User: A binder for a small helical protein has to cover exposed hydrocarbon while accommodating the amides and charges beside it. How does a nanobody manage that on this helix-turn-helix protein from Bacteroidota?

Target: MLRVKEVAKSKNISLEQLANILQINRVTLSRTINGNPTVETLTKIANALDVEINELFSSSKGNTKLHGYVEYKNEVYRINSKKDLENLLDVVNP

Starting nanobody: QLQLVESGGGLVQAGGSMRLSCAASRNTEYRSVGWHRQAPGKQRELVAKILLSITDYADSVKGRFTISRDNTKNTVYLQMNSLKVEDTAVYYCAAEDFAYGAWYWGQGTQVTVSS

The two are predicted to dock like this:
Amino acid sequence: MLRVKEVAKSKNISLEQLANILQINRVTLSRTINGNPTVETLTKIANALDVEINELFSSSKGNTKLHGYVEYKNEVYRINSKKDLENLLDVVNP
Amino acid sequence: QLQLVESGGGLVQAGGSMRLSCAASRNTEYRSVGWHRQAPGKQRELVAKILLSITDYADSVKGRFTISRDNTKNTVYLQMNSLKVEDTAVYYCAAEDFAYGAWYWGQGTQVTVSS
Repeated sequence: MLRVKEVAKSKNISLEQLANILQINRVTLSRTINGNPTVETLTKIANALDVEINELFSSSKGNTKLHGYVEYKNEVYRINSKKDLENLLDVVNP
Repeated sequence: QLQLVESGGGLVQAGGSMRLSCAASRNTEYRSVGWHRQAPGKQRELVAKILLSITDYADSVKGRFTISRDNTKNTVYLQMNSLKVEDTAVYYCAAEDFAYGAWYWGQGTQVTVSS
């Protein structure tokens, strides 16, 4: 679950203002943050709100956790930690 | 397209104050606008930026520099107080458009702080 609304609120940025920054309408922004946005879109949101991209994700213990899957060369890698990302980097750039 | 023009630089004694202005040719209300600087032999570094209520400052200038914006004039200001010799640099205004990932840069203004 993305926590874009919570992060924007902590920065005193309304979702309408965020939509204006991204040059999309408010309805499109709502569907984006409640759905499965691309990495590119998440990066734009993170940069606009001046946070790291991982801060846009929920954590089950109040800690920020990476949670997801990455496809590289038709293989799917499960990512649940920083170490999983580091291991994937070794696969991509040995 | 978007043009940025810096002004207000010059020579100032250490401990003094100076205000830089960045005038934009178009509305920048929903763009991040900021100041970067490049001292001789150094990499260009972010000094301060502002987007709506979000401000960010380099650690080296916190408490001494203040960024502000006047949207009616399409102008962003950098108030620099308690200037140090190490603040000597060319200061560039820059704007980032997050929708297109585009950057716009001014020509720069020299700030020289003498001891």

Reply: Its binding loops, the CDRs, need to fit the nonpolar surface and offer partners to any polar groups they cut off from water. Everything said here about structures and binding outcomes is computed, not measured. Residues are numbered sequentially along each chain, without an antibody numbering scheme.

User: The first trial is L52V+S53R, in CDR2. What happens?

Reply: It ranks far lower than the start. The binder's Leu52 originally rests against target Ile13, Gln17 and Ile21, while its Ser53 hydrogen-bonds to the backbone of target Lys11 and Asn12. The variant has no reliable pose. Valine may be too short or arginine too bulky, but their effects cannot be separated.

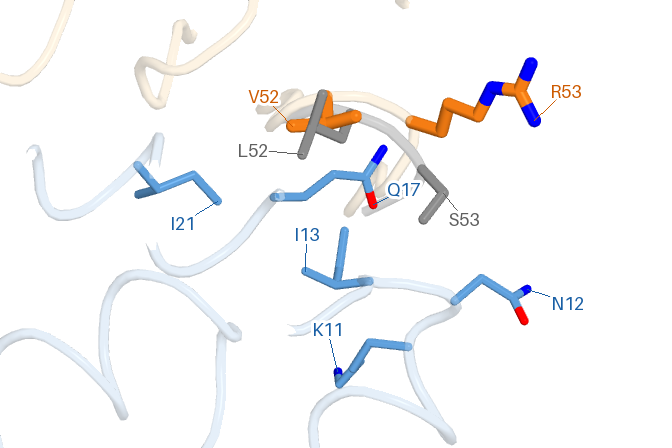
L52V+S53R overlaid on the earlier pose, with old side chains gray, new ones orange, and target Lys11, Asn12, Ile13, Gln17 and Ile21 blue. Dashes in these pictures mark polar contacts in a single prediction; the text follows the consensus of the predictions, so the two can differ.

User: What about G101S, in CDR3?

Reply: That is a poorer predicted binder. The binder's Gly101 has no stable contact to lose, yet with serine the pose becomes uncertain. Contacts do not explain the result.

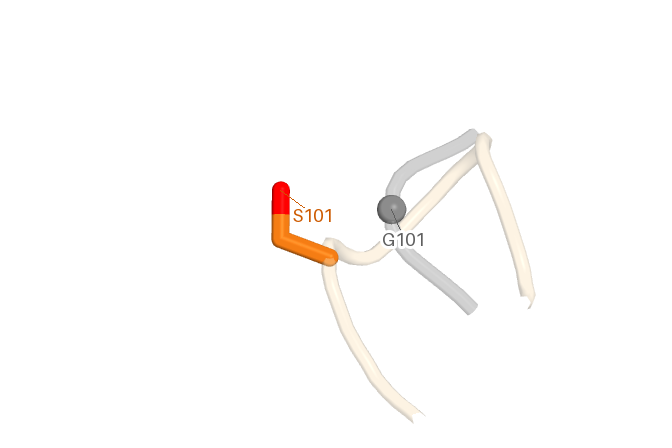
G101S overlaid on the earlier pose, with no target residue near enough to draw.

User: And Y30Q+K49H?

Reply: It is predicted to bind far more weakly. Tyr30 in CDR1 lies against target Gln17, Asn20 and Ile21 and hydrogen-bonds to that asparagine, while Lys49 in CDR2 forms a salt bridge with target Asp50. Glutamine lacks the ring and histidine is mostly uncharged, and either loss could explain why no dependable pose emerges.

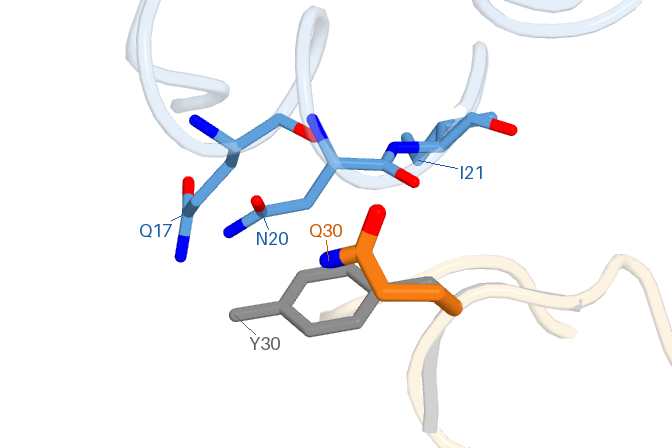
Y30Q on the earlier pose, beside target Gln17, Asn20 and Ile21.

User: How does S53G+Y100R fare?

Reply: By the model, it is far less likely to bind. The binder gives up Ser53, which bonds to the target backbone, and Tyr100, which leans on target Gln23. The variant cannot be placed with confidence, and neither swap can be blamed alone.

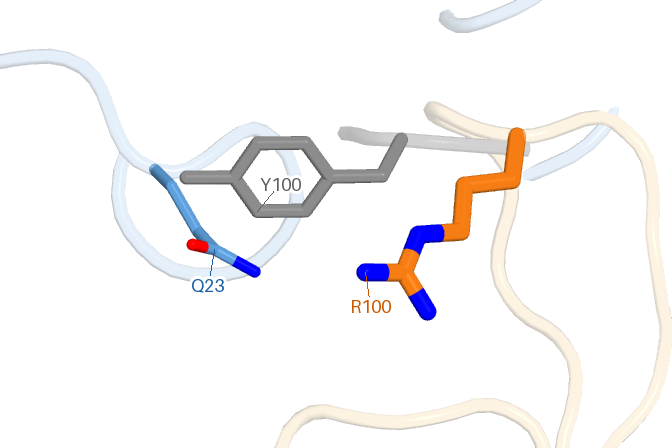
Y100R on the earlier pose, near target Gln23.

User: What does I54N do?

Reply: It ranks higher and becomes the current lead. Ile54 in CDR2 touches target Lys11, Ile13, Leu49 and Asp50, whereas asparagine hydrogen-bonds to the backbone of that lysine. The binder's Ser53 loses its own bond there, its Leu51 leaves target Ala48, and its Leu52 leaves target Ile21. Despite these losses, a small amide may suit this charged edge better than hydrocarbon does.

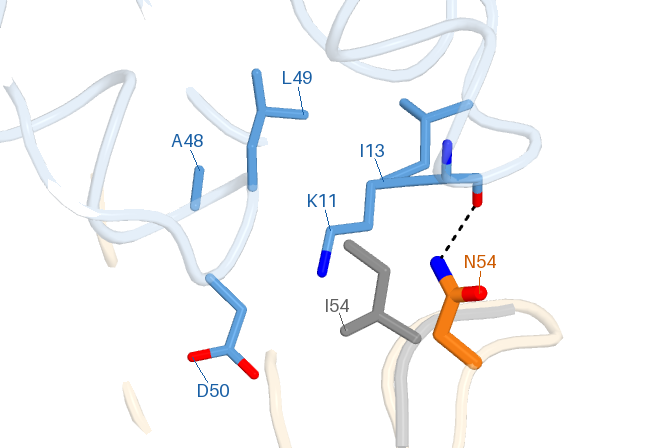
I54N among target Lys11, Ile13, Ala48, Leu49 and Asp50.

User: With I54N carried forward, what about S53Y+F98S?

Reply: Predicted binding is far worse. The binder's Ser53 now only grazes target Asn12, but Phe98 in CDR3 covers Ile21, Asn47 and Ala48 on the target's helices. No clear pose remains, plausibly because serine cannot cover that patch, though the new tyrosine may also interfere.

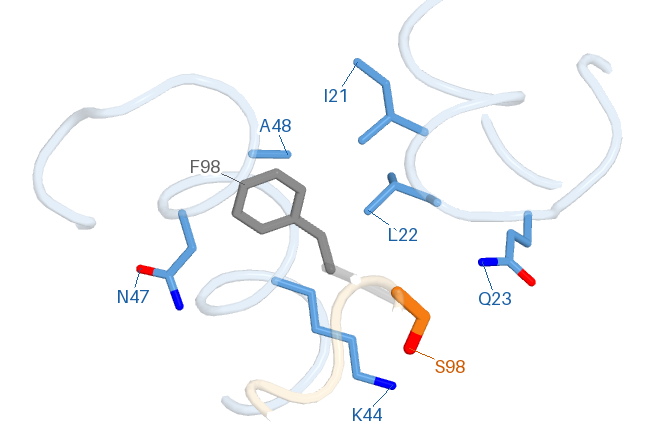
F98S on the earlier pose, with target residues including Ile21, Asn47 and Ala48.

User: And A99Y?

Reply: It ranks lower than the current lead. Ala99 in CDR3 sits against target Leu22 and Gln23 and makes a backbone hydrogen bond to target Lys44. Tyrosine keeps the bond and the glutamine contact but loses the leucine, suggesting that a ring fits less well than a methyl group.

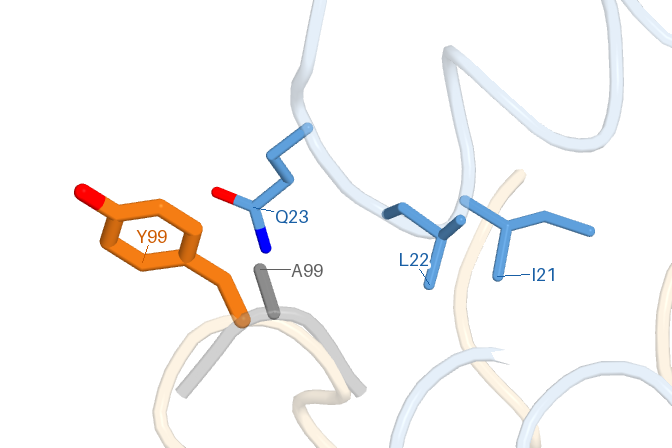
A99Y beside target Ile21, Leu22 and Gln23.

User: What about A99W?

Reply: This one is predicted to bind far more weakly. In place of alanine's fit against target Leu22 and Gln23, there is no trustworthy pose. The still larger ring probably exceeds the room available.

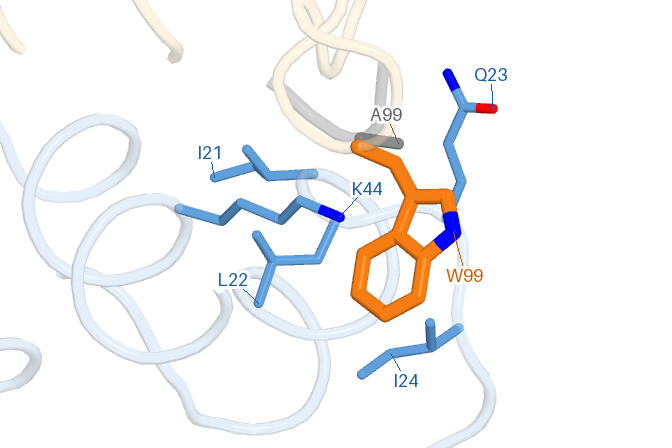
A99W with target Ile21, Leu22, Gln23, Ile24 and Lys44.

User: How does Y100R+G101S come out?

Reply: It is predicted to bind better, and both swaps join the current lead. The binder's Arg100 just brushes target Gln23, as tyrosine does in the preceding lead, and its Ser101 gains a glancing contact with target Lys44. That explains little. Both swaps appear in earlier, lower-ranked variants, so their effect seems to depend on the accompanying residues.

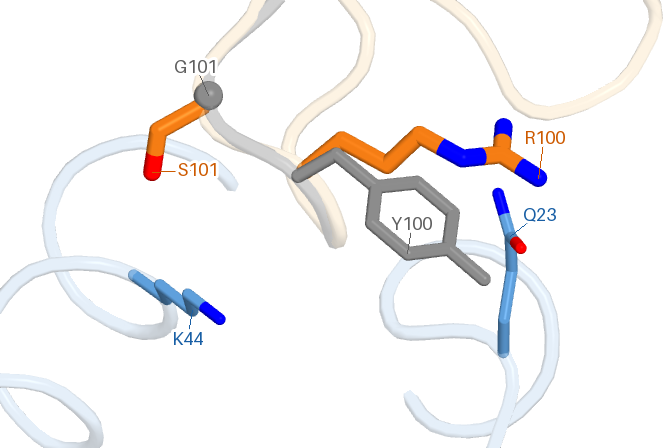
Y100R+G101S near target Gln23 and Lys44.

User: What comes of R31L+D97E?

Reply: The pair ranks higher and is carried forward. Arg31 in CDR1 skims target Gln23, while leucine makes no lasting contact. Glu97 in CDR3 hydrogen-bonds to the same glutamine, as aspartate does. Its longer reach might ease that bond, but this trial does not isolate either swap.

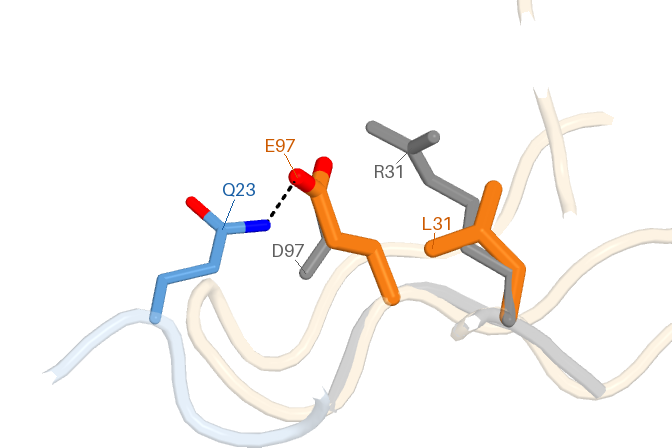
R31L+D97E with target Gln23.

User: And S53G+F98R?

Reply: The result is a far poorer predicted binder, with no settled pose. The binder's Ser53 has only a marginal contact with target Asn12, whereas replacing its Phe98 brings a charge to the spot facing target Ile21 and Ala48. That mismatch is a plausible cause, although glycine may also loosen CDR2.

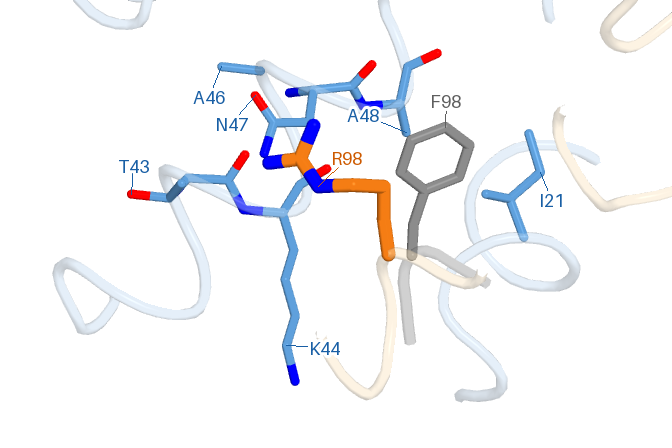
F98R on the earlier pose, with target residues including Ile21, Lys44, Asn47 and Ala48.

User: What does Y30W change?

Reply: The ranking is about the same, so the current lead keeps tyrosine. Tryptophan still covers target Gln17, Asn20 and Ile21, but the hydrogen bond to the asparagine goes, as does the contact between binder Leu52 and target Ile13. A broad aromatic face may matter more here than that bond.

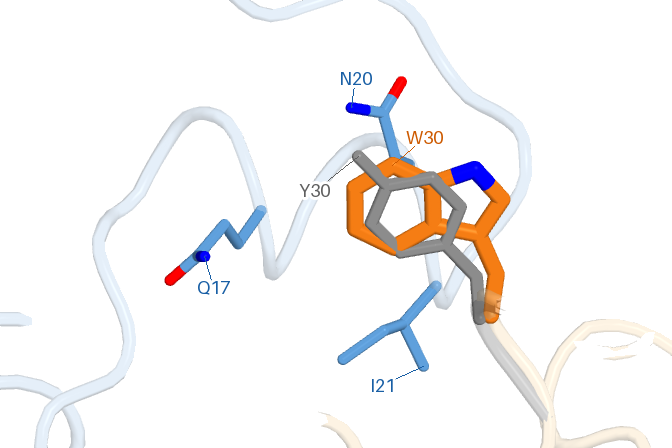
Y30W against target Gln17, Asn20 and Ile21.

User: How about N54D+F98Y?

Reply: By the model, it is less likely to bind, and the pose changes. The binder's Asp54 lacks asparagine's bond to target Lys11. Its Tyr98 leaves the patch phenylalanine covers, lying instead on target Gln23 and Ile24, with a hydrogen bond to that glutamine and a backbone one to target Asn20. The added hydroxyl may favor a more polar setting, though either swap could drive the shift.

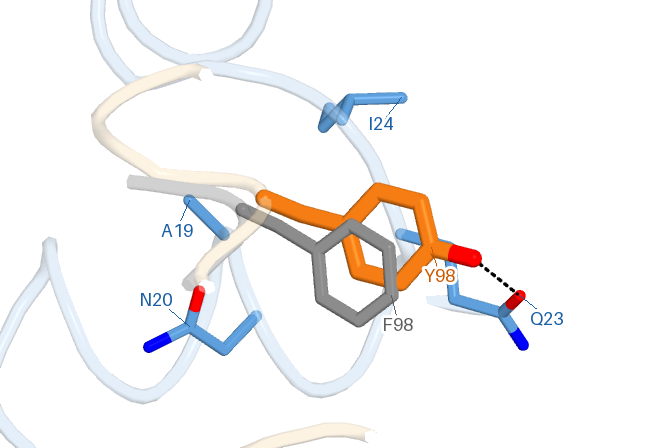
F98Y with the old binder laid onto the new pose, near target Ala19, Asn20, Gln23 and Ile24.

User: And Y30H+E97D?

Reply: It is predicted to bind worse. The binder's His30 touches target Asn20 and Gln23, giving up tyrosine's hydrogen bond and its contacts with target Gln17 and Ile21. Binder Asp97 lacks glutamate's bond to target Gln23. Aspartate makes that bond in the starting design, so its shorter length cannot be the whole explanation.

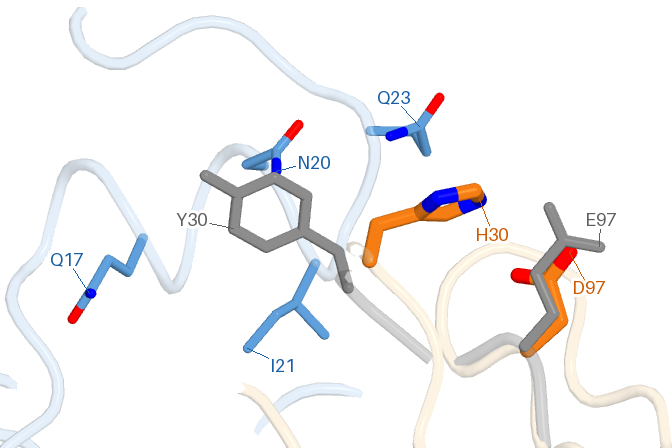
Y30H+E97D with target Gln17, Asn20, Ile21 and Gln23.

User: What happens with E97S+F98E?

Reply: It ranks far lower, without a convincing pose. Serine may fall short of target Gln23, which binder Glu97 reaches, and a carboxylate replacing phenylalanine would probably be costly to bury against target Ile21 and Ala48.

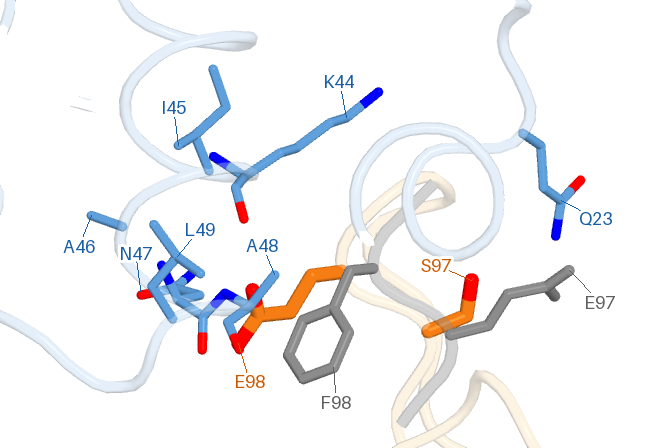
E97S+F98E on the earlier pose, with target residues including Gln23, Asn47 and Ala48.

User: What about N54P+F98P?

Reply: The model makes binding far less likely and finds no reliable placement. The binder loses both the amide that bonds to target Lys11 and the ring that covers target Ile21. Proline also restricts the backbone, so either loop may be distorted.

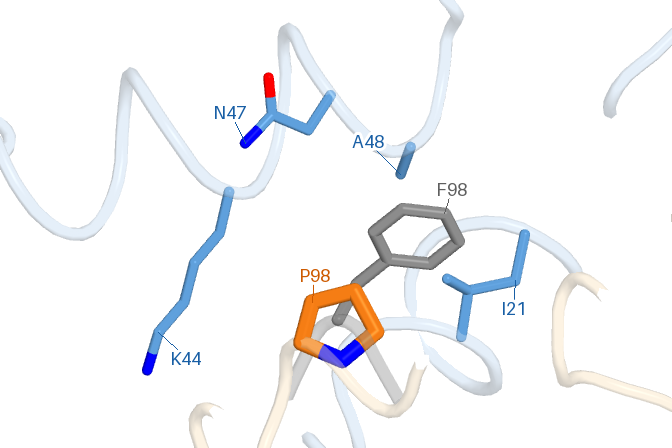
F98P on the earlier pose, beside target Ile21, Lys44, Asn47 and Ala48.

User: How does A99Y do on the current lead?

Reply: Here it ranks far lower. Tyrosine retains alanine's contacts with target Leu22 and Gln23 and the backbone bond to target Lys44, so contacts do not account for the drop. Crowding would fit all the trials at this position better than loss of the leucine contact would.

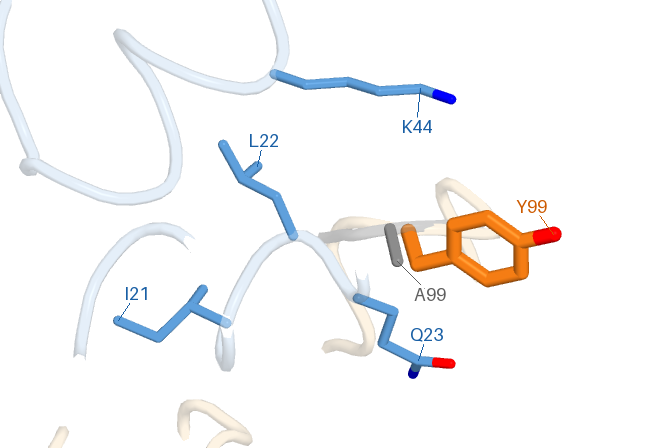
A99Y with target Ile21, Leu22, Gln23 and Lys44.

User: And K49R+L52G?

Reply: Predicted binding is far weaker, and the pose is unresolved. Arginine keeps the charge of binder Lys49 but may not reproduce its salt bridge to target Asp50. Glycine removes the side chain that binder Leu52 rests on target Ile13 and Gln17. Either could be responsible.

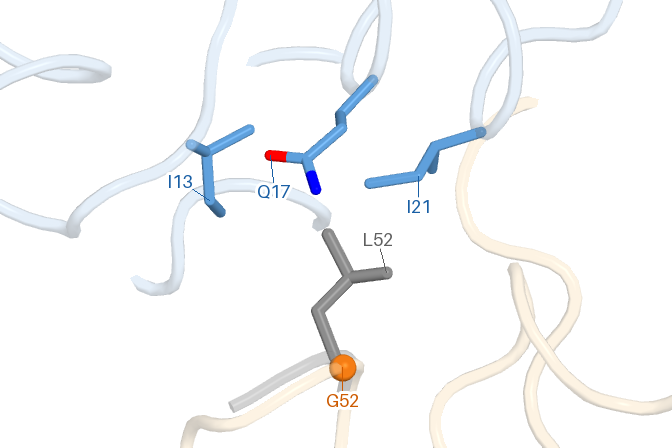
L52G on the earlier pose, near target Ile13, Gln17 and Ile21.

User: Which design ranks highest overall?

Reply: The one carrying R31L+I54N+D97E+Y100R+G101S. It ranks far higher than the start, and its interface is predicted with confidence.

Its sequence: QLQLVESGGGLVQAGGSMRLSCAASRNTEYLSVGWHRQAPGKQRELVAKILLSNTDYADSVKGRFTISRDNTKNTVYLQMNSLKVEDTAVYYCAAEEFARSAWYWGQGTQVTVSS

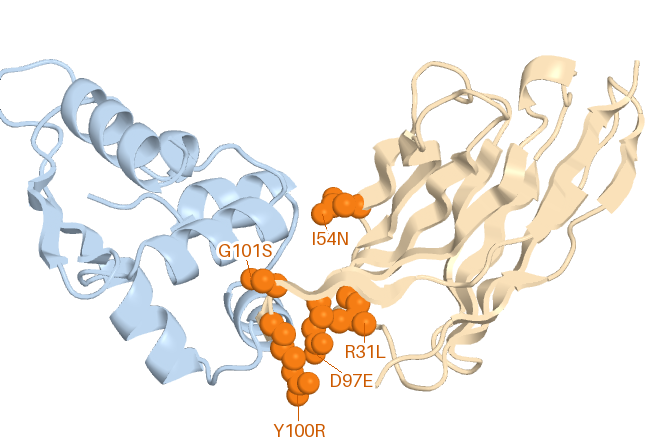
The whole final complex, with the target pale blue, the binder pale orange, and side chains that differ from the start as orange spheres.

User: What does this target want from a binder?

Reply: The predictions favor nonpolar cover on and around target Ile21. The binder's Phe98, Leu51 and Tyr30 meet that residue, with tryptophan about as good at position 30, and its Leu52 extends the cover to target Ile13 and Gln17. At binder position 99 they favor a small side chain, alanine, beside target Leu22 and Gln23.

Around that center they favor polar partners: binder Lys49 for target Asp50, binder Asn54 for the backbone of target Lys11, and binder Glu97 for target Gln23. Binder Asp56 remains near the like charge of target Asp50, but no trial tests it.

The predictions argue against large rings at binder position 99. They also disfavor variants that replace the binder's Phe98 or Lys49, or shrink its Tyr30 or Leu52, although those swaps always come paired with another, so their individual costs remain an inference.